How does a binder hold a site made of an exposed strand edge, flexible loops and the flank of a helix? Backbone groups need hydrogen-bond partners, nonpolar side chains need cover, and nearby charges must be accommodated. That is our problem with molybdopterin-guanine dinucleotide biosynthesis protein B from Larsenimonas rhizosphaerae.

Here is the target: MPHDSSPAPVVTLGISGFSNSGKTTLIEAMVSRMAGPSCIVVVIKHSHHHVVPFQPGSDSERFRSAGASDVLLSAANGLEQQGQWCPGVLPTLKELLNYAGKSAPDLVLLEGFKDVAGLPRLWLHRGNHLPSEQEEAYLARSLAVVTDYPALFPALTRLPLDNPDEVARWVQLWRAGFTSTNE

And here is our starting nanobody: QVKLEESGGGSVQAGGSLRLSCAASGHLSSVIVRGWFRQVPGKEREGVARIFVDGSETWYADSVRDRFTISQDNAKNTVYLQMNSLKLEDTAIYYCTLRYQDPTFPFVSYLVWGQGTQVTVSS

A model of the two together, with the target as the first chain:
Amino acid sequence: MPHDSSPAPVVTLGISGFSNSGKTTLIEAMVSRMAGPSCIVVVIKHSHHHVVPFQPGSDSERFRSAGASDVLLSAANGLEQQGQWCPGVLPTLKELLNYAGKSAPDLVLLEGFKDVAGLPRLWLHRGNHLPSEQEEAYLARSLAVVTDYPALFPALTRLPLDNPDEVARWVQLWRAGFTSTNE
Amino acid sequence: QVKLEESGGGSVQAGGSLRLSCAASGHLSSVIVRGWFRQVPGKEREGVARIFVDGSETWYADSVRDRFTISQDNAKNTVYLQMNSLKLEDTAIYYCTLRYQDPTFPFVSYLVWGQGTQVTVSS
Repeated sequence: MPHDSSPAPVVTLGISGFSNSGKTTLIEAMVSRMAGPSCIVVVIKHSHHHVVPFQPGSDSERFRSAGASDVLLSAANGLEQQGQWCPGVLPTLKELLNYAGKSAPDLVLLEGFKDVAGLPRLWLHRGNHLPSEQEEAYLARSLAVVTDYPALFPALTRLPLDNPDEVARWVQLWRAGFTSTNE
Repeated sequence: QVKLEESGGGSVQAGGSLRLSCAASGHLSSVIVRGWFRQVPGKEREGVARIFVDGSETWYADSVRDRFTISQDNAKNTVYLQMNSLKLEDTAIYYCTLRYQDPTFPFVSYLVWGQGTQVTVSS
């Protein structure tokens, strides 16, 4: 069977925002809409806390149930990957991205990681309140704001927080541009 | 533009050994990781082994740990997989891979696949 000789892009995208902005819910919805034979998705999440691995209803279970091929949860007490818990393993972001490569993903979604230089990301803003100066700095470095109050951000690319189908479609169109640059 | 060609596959009895090779041709800049995947017909591809080009880290699937060894010769643009103590469940098509980084966008990379080489382990 002939192989496609064109390199397949692997795109890493951040889904960032402050606590309670809806990051986990949006990622779950995006994964459920994008993941499949034509788009292999891995999710990476960092927690500053100790976690009990494989709890029912955990973020990693939600992402796996939505269709993520792997979920890498890097916690203060270890690493969850490929359905296994590795106590005491505390990888760097470079190592996490390499581990995600085991699934040969088309898309790697990073939950959080708002201070990573150069990471393309969507920034989540929930609620009818003006962004603080700190939030404005994060917004200035983001591809788009995902929000339930788009009127707050007239100068930005805006995506609807309450319509994850549109967000997923936007991401698919955005990442397709990298395929077109491999001439 | 970058092409990968696997060799060294074949048939072997359980407990035997094989060494796979994969040579890359084309312009090779910004290579990050070389690796091997395998696929049993009707099943999903699975990662087997990966090695950073700078030699800083290797990774192995649990099913092959301590039996398979990945190595590379960066001067020859070649990655190797030494497969020892082969089991029936190692029967698969083995694909080499190479990942290189986009020169402009550090969080975009490109995965190149070889055409695959058959490994068959018999009792």

Every structure and binding outcome here comes from computation, with no measurement behind it. Numbering runs sequentially along each chain, following no antibody scheme.

At the start, the binder's CDR3 lies along a target strand, with Phe107, Ser109 and Leu111 pairing backbone to backbone with target Thr12, Val10 and Ala8. CDR2 meets the helix around target Asn98 and Lys102. We compare each mutant with the best design so far, the reference.

## Mutant 1: p.Leu111Phe

Judged against the reference, the p.Leu111Phe mutant's predicted hold on the target is firmer. In CDR3, leucine bonds to the backbone of target Ala8 and touches Ala104. Phenylalanine keeps both and also reaches target Val10 and Gly101, so the ring plausibly fills space between strand and helix. Although CDR2 loses some helix contacts, we carry this change forward.

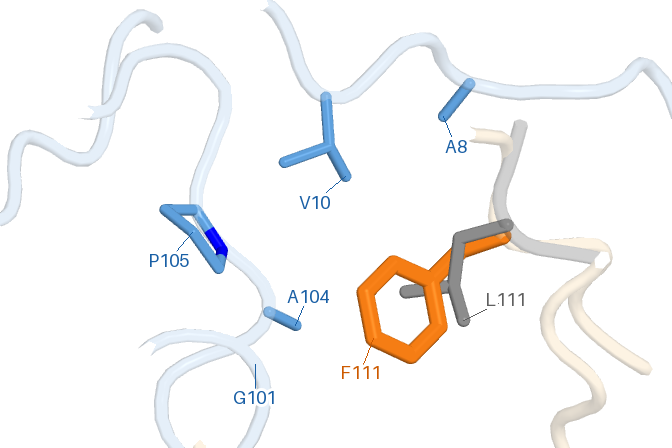
Here is p.Leu111Phe, old side chain gray and new orange, with target residues including Val10, Gly101 and Ala104 in blue. These views use one predicted model apiece and draw its polar contacts as dashes; only those that persist from model to model count as bonds in the text.

## Mutant 2: p.Val108Ile

After p.Val108Ile, the predicted affinity is much lower. This CDR3 valine rests against target Phe178, and with isoleucine the binder cannot be placed reliably. Perhaps there is little room for an extra carbon.

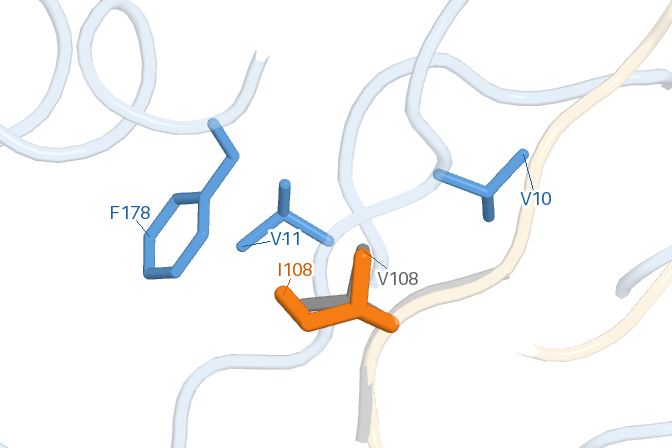
We see p.Val108Ile beside target Val10, Val11 and Phe178.

## Mutant 3: p.Phe107Ile

The thing to know about p.Phe107Ile is that it greatly weakens the modelled interaction. The CDR3 ring lies among target Thr12, Leu97, Val116, Gly118, Leu119 and Pro120. The mutant has no dependable binding geometry, which suggests that isoleucine, though hydrophobic, cannot span this broad patch.

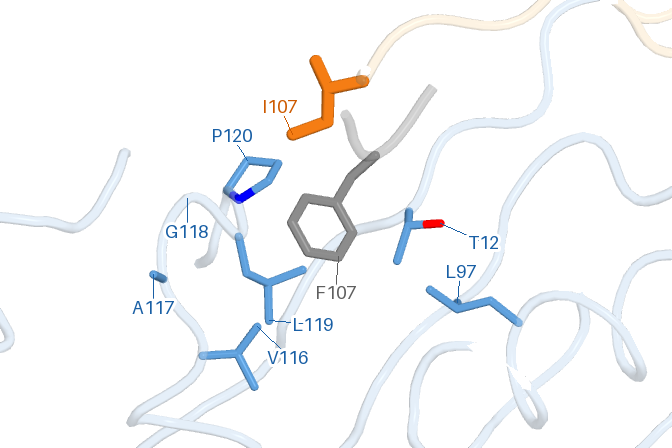
The p.Phe107Ile mutant is laid onto the reference pose, near target Leu97, Val116 and Leu119.

## Mutant 4: p.Tyr110Met

For p.Tyr110Met, the calculation gives a large loss in affinity. This CDR3 tyrosine covers target Pro7, Ala8 and Pro9, while methionine leaves the complex uncertain. Aromatic faces stack well on prolines, and a flexible chain may be a poor substitute.

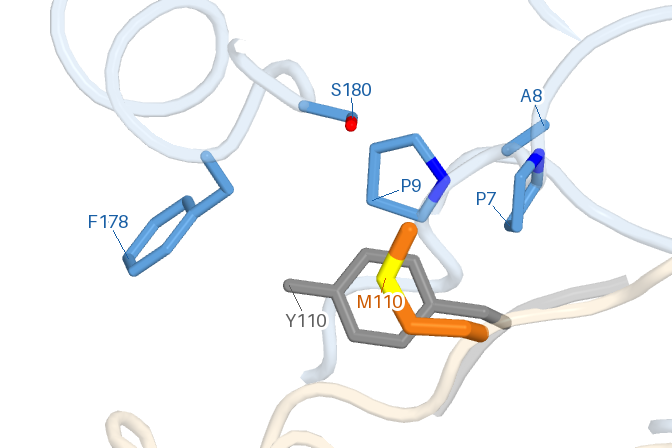
Target Pro7, Ala8 and Pro9 appear alongside p.Tyr110Met.

## Mutant 5: p.Phe111Ile

With p.Phe111Ile, the binder is expected to grip far worse. Phenylalanine bridges target Val10, Gly101 and Ala104, and with isoleucine no convincing arrangement emerges. The shorter, branched side chain probably cannot make that reach.

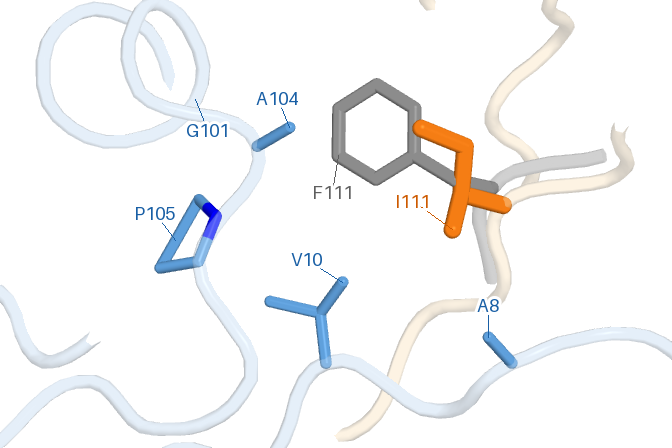
This is p.Phe111Ile among target Val10, Gly101 and Ala104.

## Mutant 6: p.Arg50Tyr

For the binder carrying p.Arg50Tyr, predicted association is on par with the reference. This CDR2 arginine hydrogen-bonds to the backbone of target Asn98, but sits near the likewise positive Lys102. Tyrosine removes that charge and bonds to the backbone of target Gly101 and Lys102 instead. It looks like an even trade, and arginine stays.

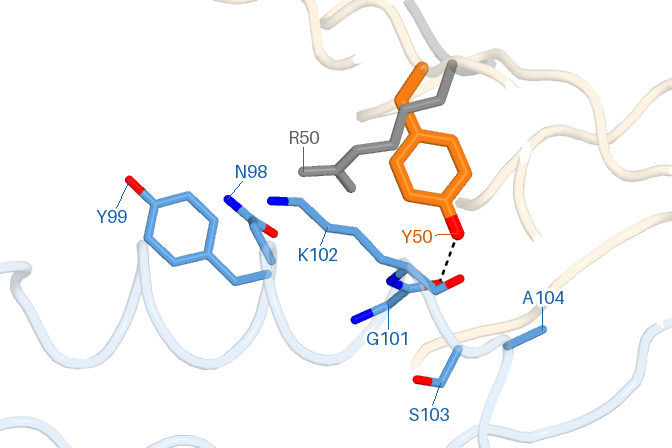
We see p.Arg50Tyr with target Asn98, Gly101 and Lys102.

## Mutant 7: p.Phe111Asn

Set against the reference, p.Phe111Asn has a far looser computed hold. We get no trustworthy structure, but a small polar amide seems ill suited to replace a ring lying against target Val10, Gly101 and Ala104.

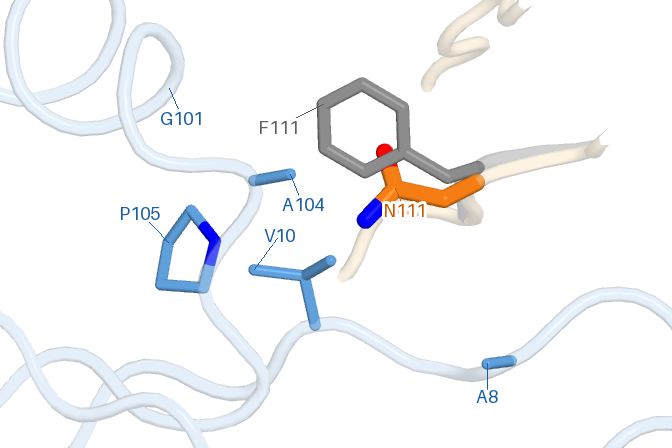
Target Ala8, Val10, Gly101 and Ala104 frame p.Phe111Asn.

## Mutant 8: p.Ser30Asn

After p.Ser30Asn, the predicted affinity is higher. Neither serine nor asparagine at this CDR1 position makes a persistent contact with the target, so the contacts do not explain the gain. Asn30 joins Phe111 in the reference.

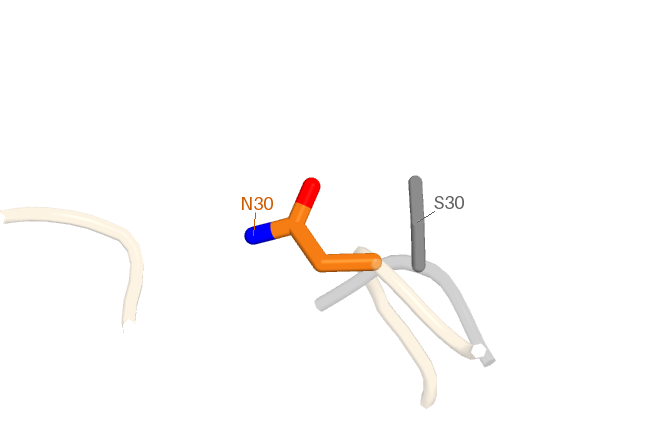
Here p.Ser30Asn appears with no target residue close enough to draw.

## Mutant 9: p.Arg50Trp

What to know about p.Arg50Trp is that it weakens the predicted interaction. Arginine's bond to the backbone of target Asn98 disappears, and tryptophan only grazes target Lys102. Since tyrosine makes backbone bonds and holds level, I infer that bonding to this helix matters more than simply removing the charge.

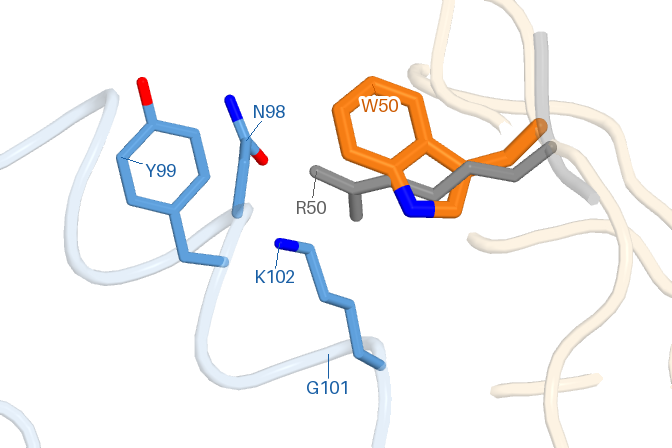
This is p.Arg50Trp near target Asn98, Gly101 and Lys102.

## Mutant 10: p.Tyr110Ala

Mutant p.Tyr110Ala shows a large loss in computed affinity. In the current reference, tyrosine contacts target Pro7, Pro9 and Ser180. Alanine, like methionine, yields no reliable complex, again pointing to the value of a ring over those prolines.

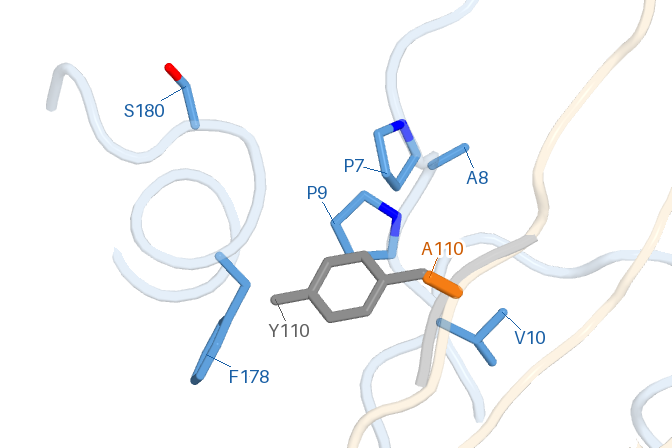
We see p.Tyr110Ala beside target Pro7, Pro9 and Ser180.

## Mutant 11: p.Val108Ile

With p.Val108Ile, now made alongside Asn30, the binder is predicted to grip far worse. This time we have a structure: isoleucine keeps target Phe178 and adds Val11, while binder Arg50 loses its bond to the backbone of target Asn98. Extra bulk may shift the binder, gaining contact locally at a cost elsewhere.

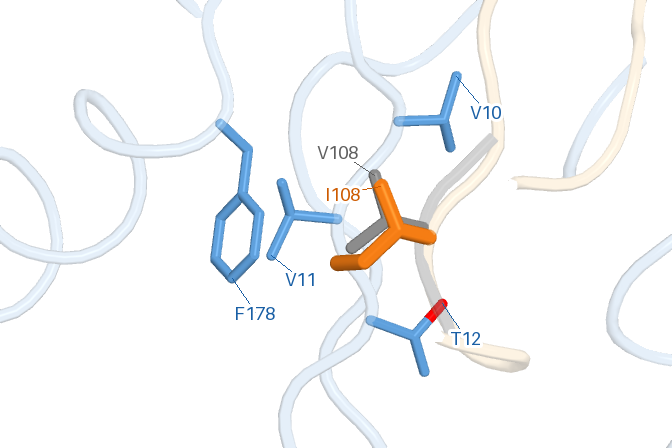
Target Val10, Val11, Thr12 and Phe178 accompany p.Val108Ile.

## Mutant 12: p.Asp54Gln

For the binder carrying p.Asp54Gln, modelled association is strongly disfavored relative to the reference. This CDR2 aspartate forms a salt bridge with target Lys94 in the starting design, but has no stable partner in the current reference. The mutant's placement is uncertain, and the contacts leave the loss unexplained.

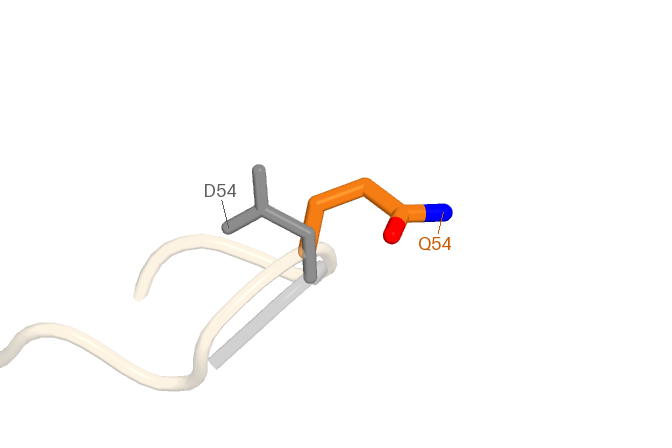
The p.Asp54Gln mutant is laid onto the reference pose, with no target residue near enough to draw.

## Mutant 13: p.Arg99His

Judged against the reference, p.Arg99His has a much firmer predicted hold. This CDR3 arginine hydrogen-bonds to target Asn98, whereas histidine just brushes Val10 and Gly101. Elsewhere, binder Arg50 gains a bond to the backbone of target Gly101 and escapes the charge of Lys102. Binder Phe37 reaches target Ser103, though binder Phe105 leaves target Phe178. The shorter residue may let the helix settle against its neighbors. We keep His99.

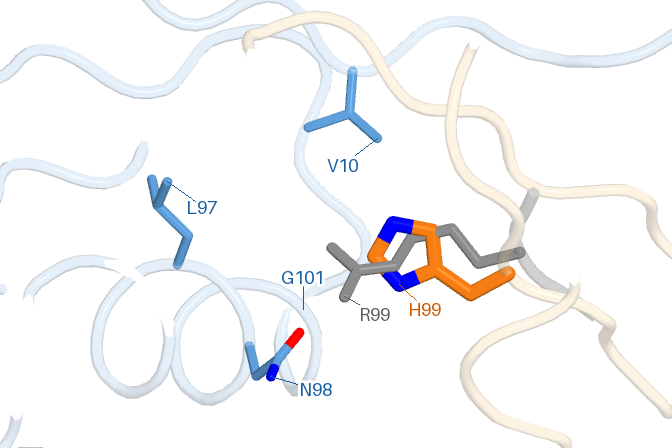
Here is p.Arg99His with target Val10, Leu97, Asn98 and Gly101.

## Mutant 14: p.Phe107Val

After p.Phe107Val, the expected affinity is far lower. Without the ring against target Leu97, Val116, Leu119 and their neighbors, the binder finds no well-defined position. As with isoleucine, a branched aliphatic group seems too small for the patch.

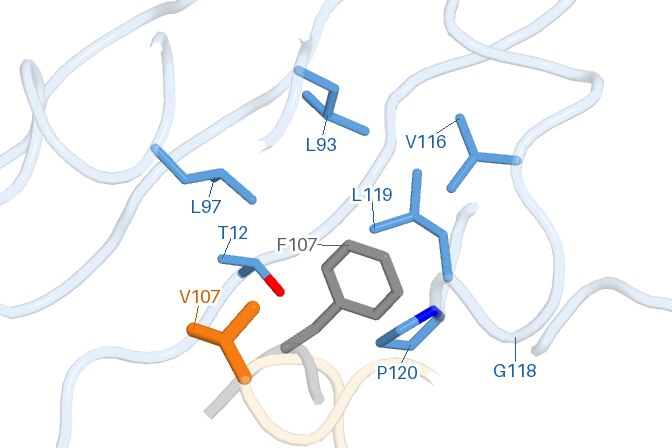
We see p.Phe107Val near target Leu97, Val116, Leu119 and Pro120.

## Mutant 15: p.Phe111Leu

The point about p.Phe111Leu is that it sharply weakens the computed interaction. Restoring leucine preserves the backbone bond to target Ala8 and the contact with Ala104, but gives up Val10 and Gly101. In the binder's framework, Phe37 loses target Ser103, and Arg45 its bond to target Ala104. The ring apparently helps seat the surrounding surface too.

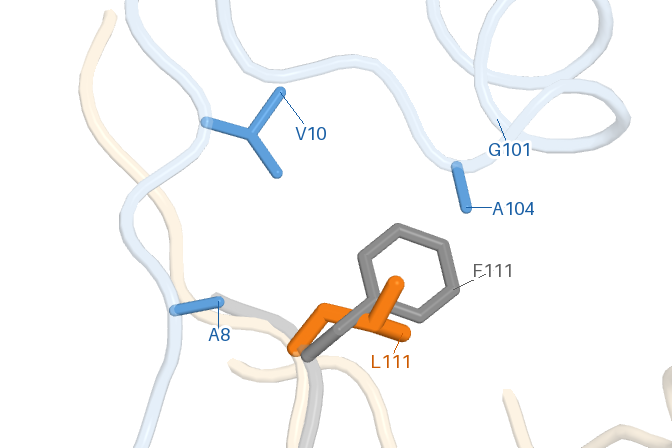
Target Ala8, Val10, Gly101 and Ala104 appear around p.Phe111Leu.

## Mutant 16: p.Phe111Tyr

For p.Phe111Tyr, the prediction is a large loss in affinity. Tyrosine retains phenylalanine's contacts and even adds a hydrogen bond to the backbone of target Gly101, so contacts alone do not account for this. One possibility is that stripping water from the hydroxyl costs more than the bond repays.

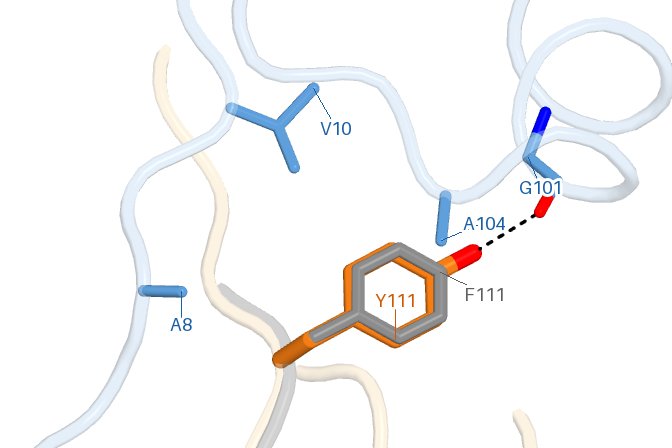
This is p.Phe111Tyr beside target Val10, Gly101 and Ala104.

## Mutant 17: p.Val108Thr

With p.Val108Thr, the modelled binder grips about the same. Valine's contact with target Phe178 gives way to light touches on Phe178 and Val10. Threonine is polar but shaped like valine, so, recalling isoleucine, size seems to matter more here than hydrophobicity. Valine stays.

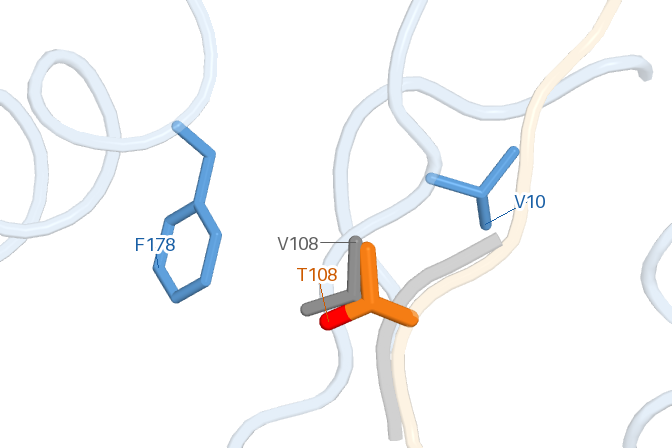
We see p.Val108Thr with target Val10 and Phe178.

## Mutant 18: p.Ser109Gly

For the binder carrying p.Ser109Gly, predicted association is strongly disfavored. The backbone bond to target Val10 survives, and CDR3 neighbors gain contacts with target Val11 and Phe178, while binder Phe37 loses target Ser103. That hardly explains so large a drop, though glycine's flexibility may make the paired strand costlier to form.

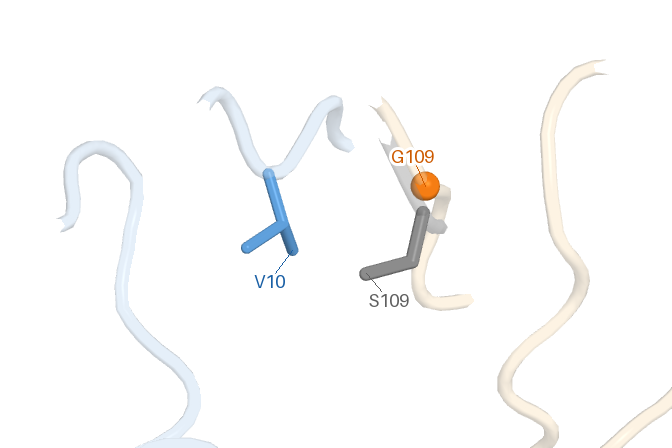
Here p.Ser109Gly appears beside target Val10.

## What this target wants

Our best design is mutant 13, combining p.Leu111Phe, p.Ser30Asn and p.Arg99His. It has a confidently modelled interface and is predicted to bind far better than the start.

Its sequence is: QVKLEESGGGSVQAGGSLRLSCAASGHLSNVIVRGWFRQVPGKEREGVARIFVDGSETWYADSVRDRFTISQDNAKNTVYLQMNSLKLEDTAIYYCTLHYQDPTFPFVSYFVWGQGTQVTVSS

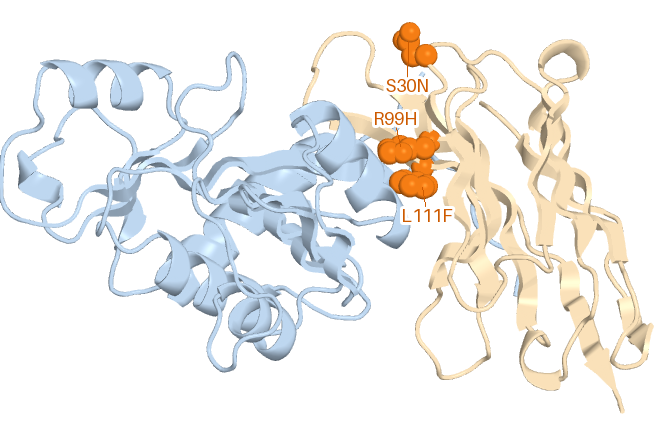
The whole final complex has the target pale blue, the binder pale orange and side chains that differ from the start as orange spheres.

The predictions favor a CDR3 that pairs with the target strand and lays aromatic rings beside it: Phe107 on the patch around target Leu119, Tyr110 over target Pro7 and Pro9, and Phe111 between strand and helix. They favor a compact valine or threonine at binder position 108, histidine over arginine at 99, and arginine or tyrosine at 50 to bond with the helix backbone. Binder Asn30 and Asp54 are preferred too, without a clear explanation.

On the binder, the predictions argue against trading those rings for nonaromatic side chains, adding a hydroxyl to the ring at 111, enlarging 108, or placing tryptophan at 50 or glycine at 109.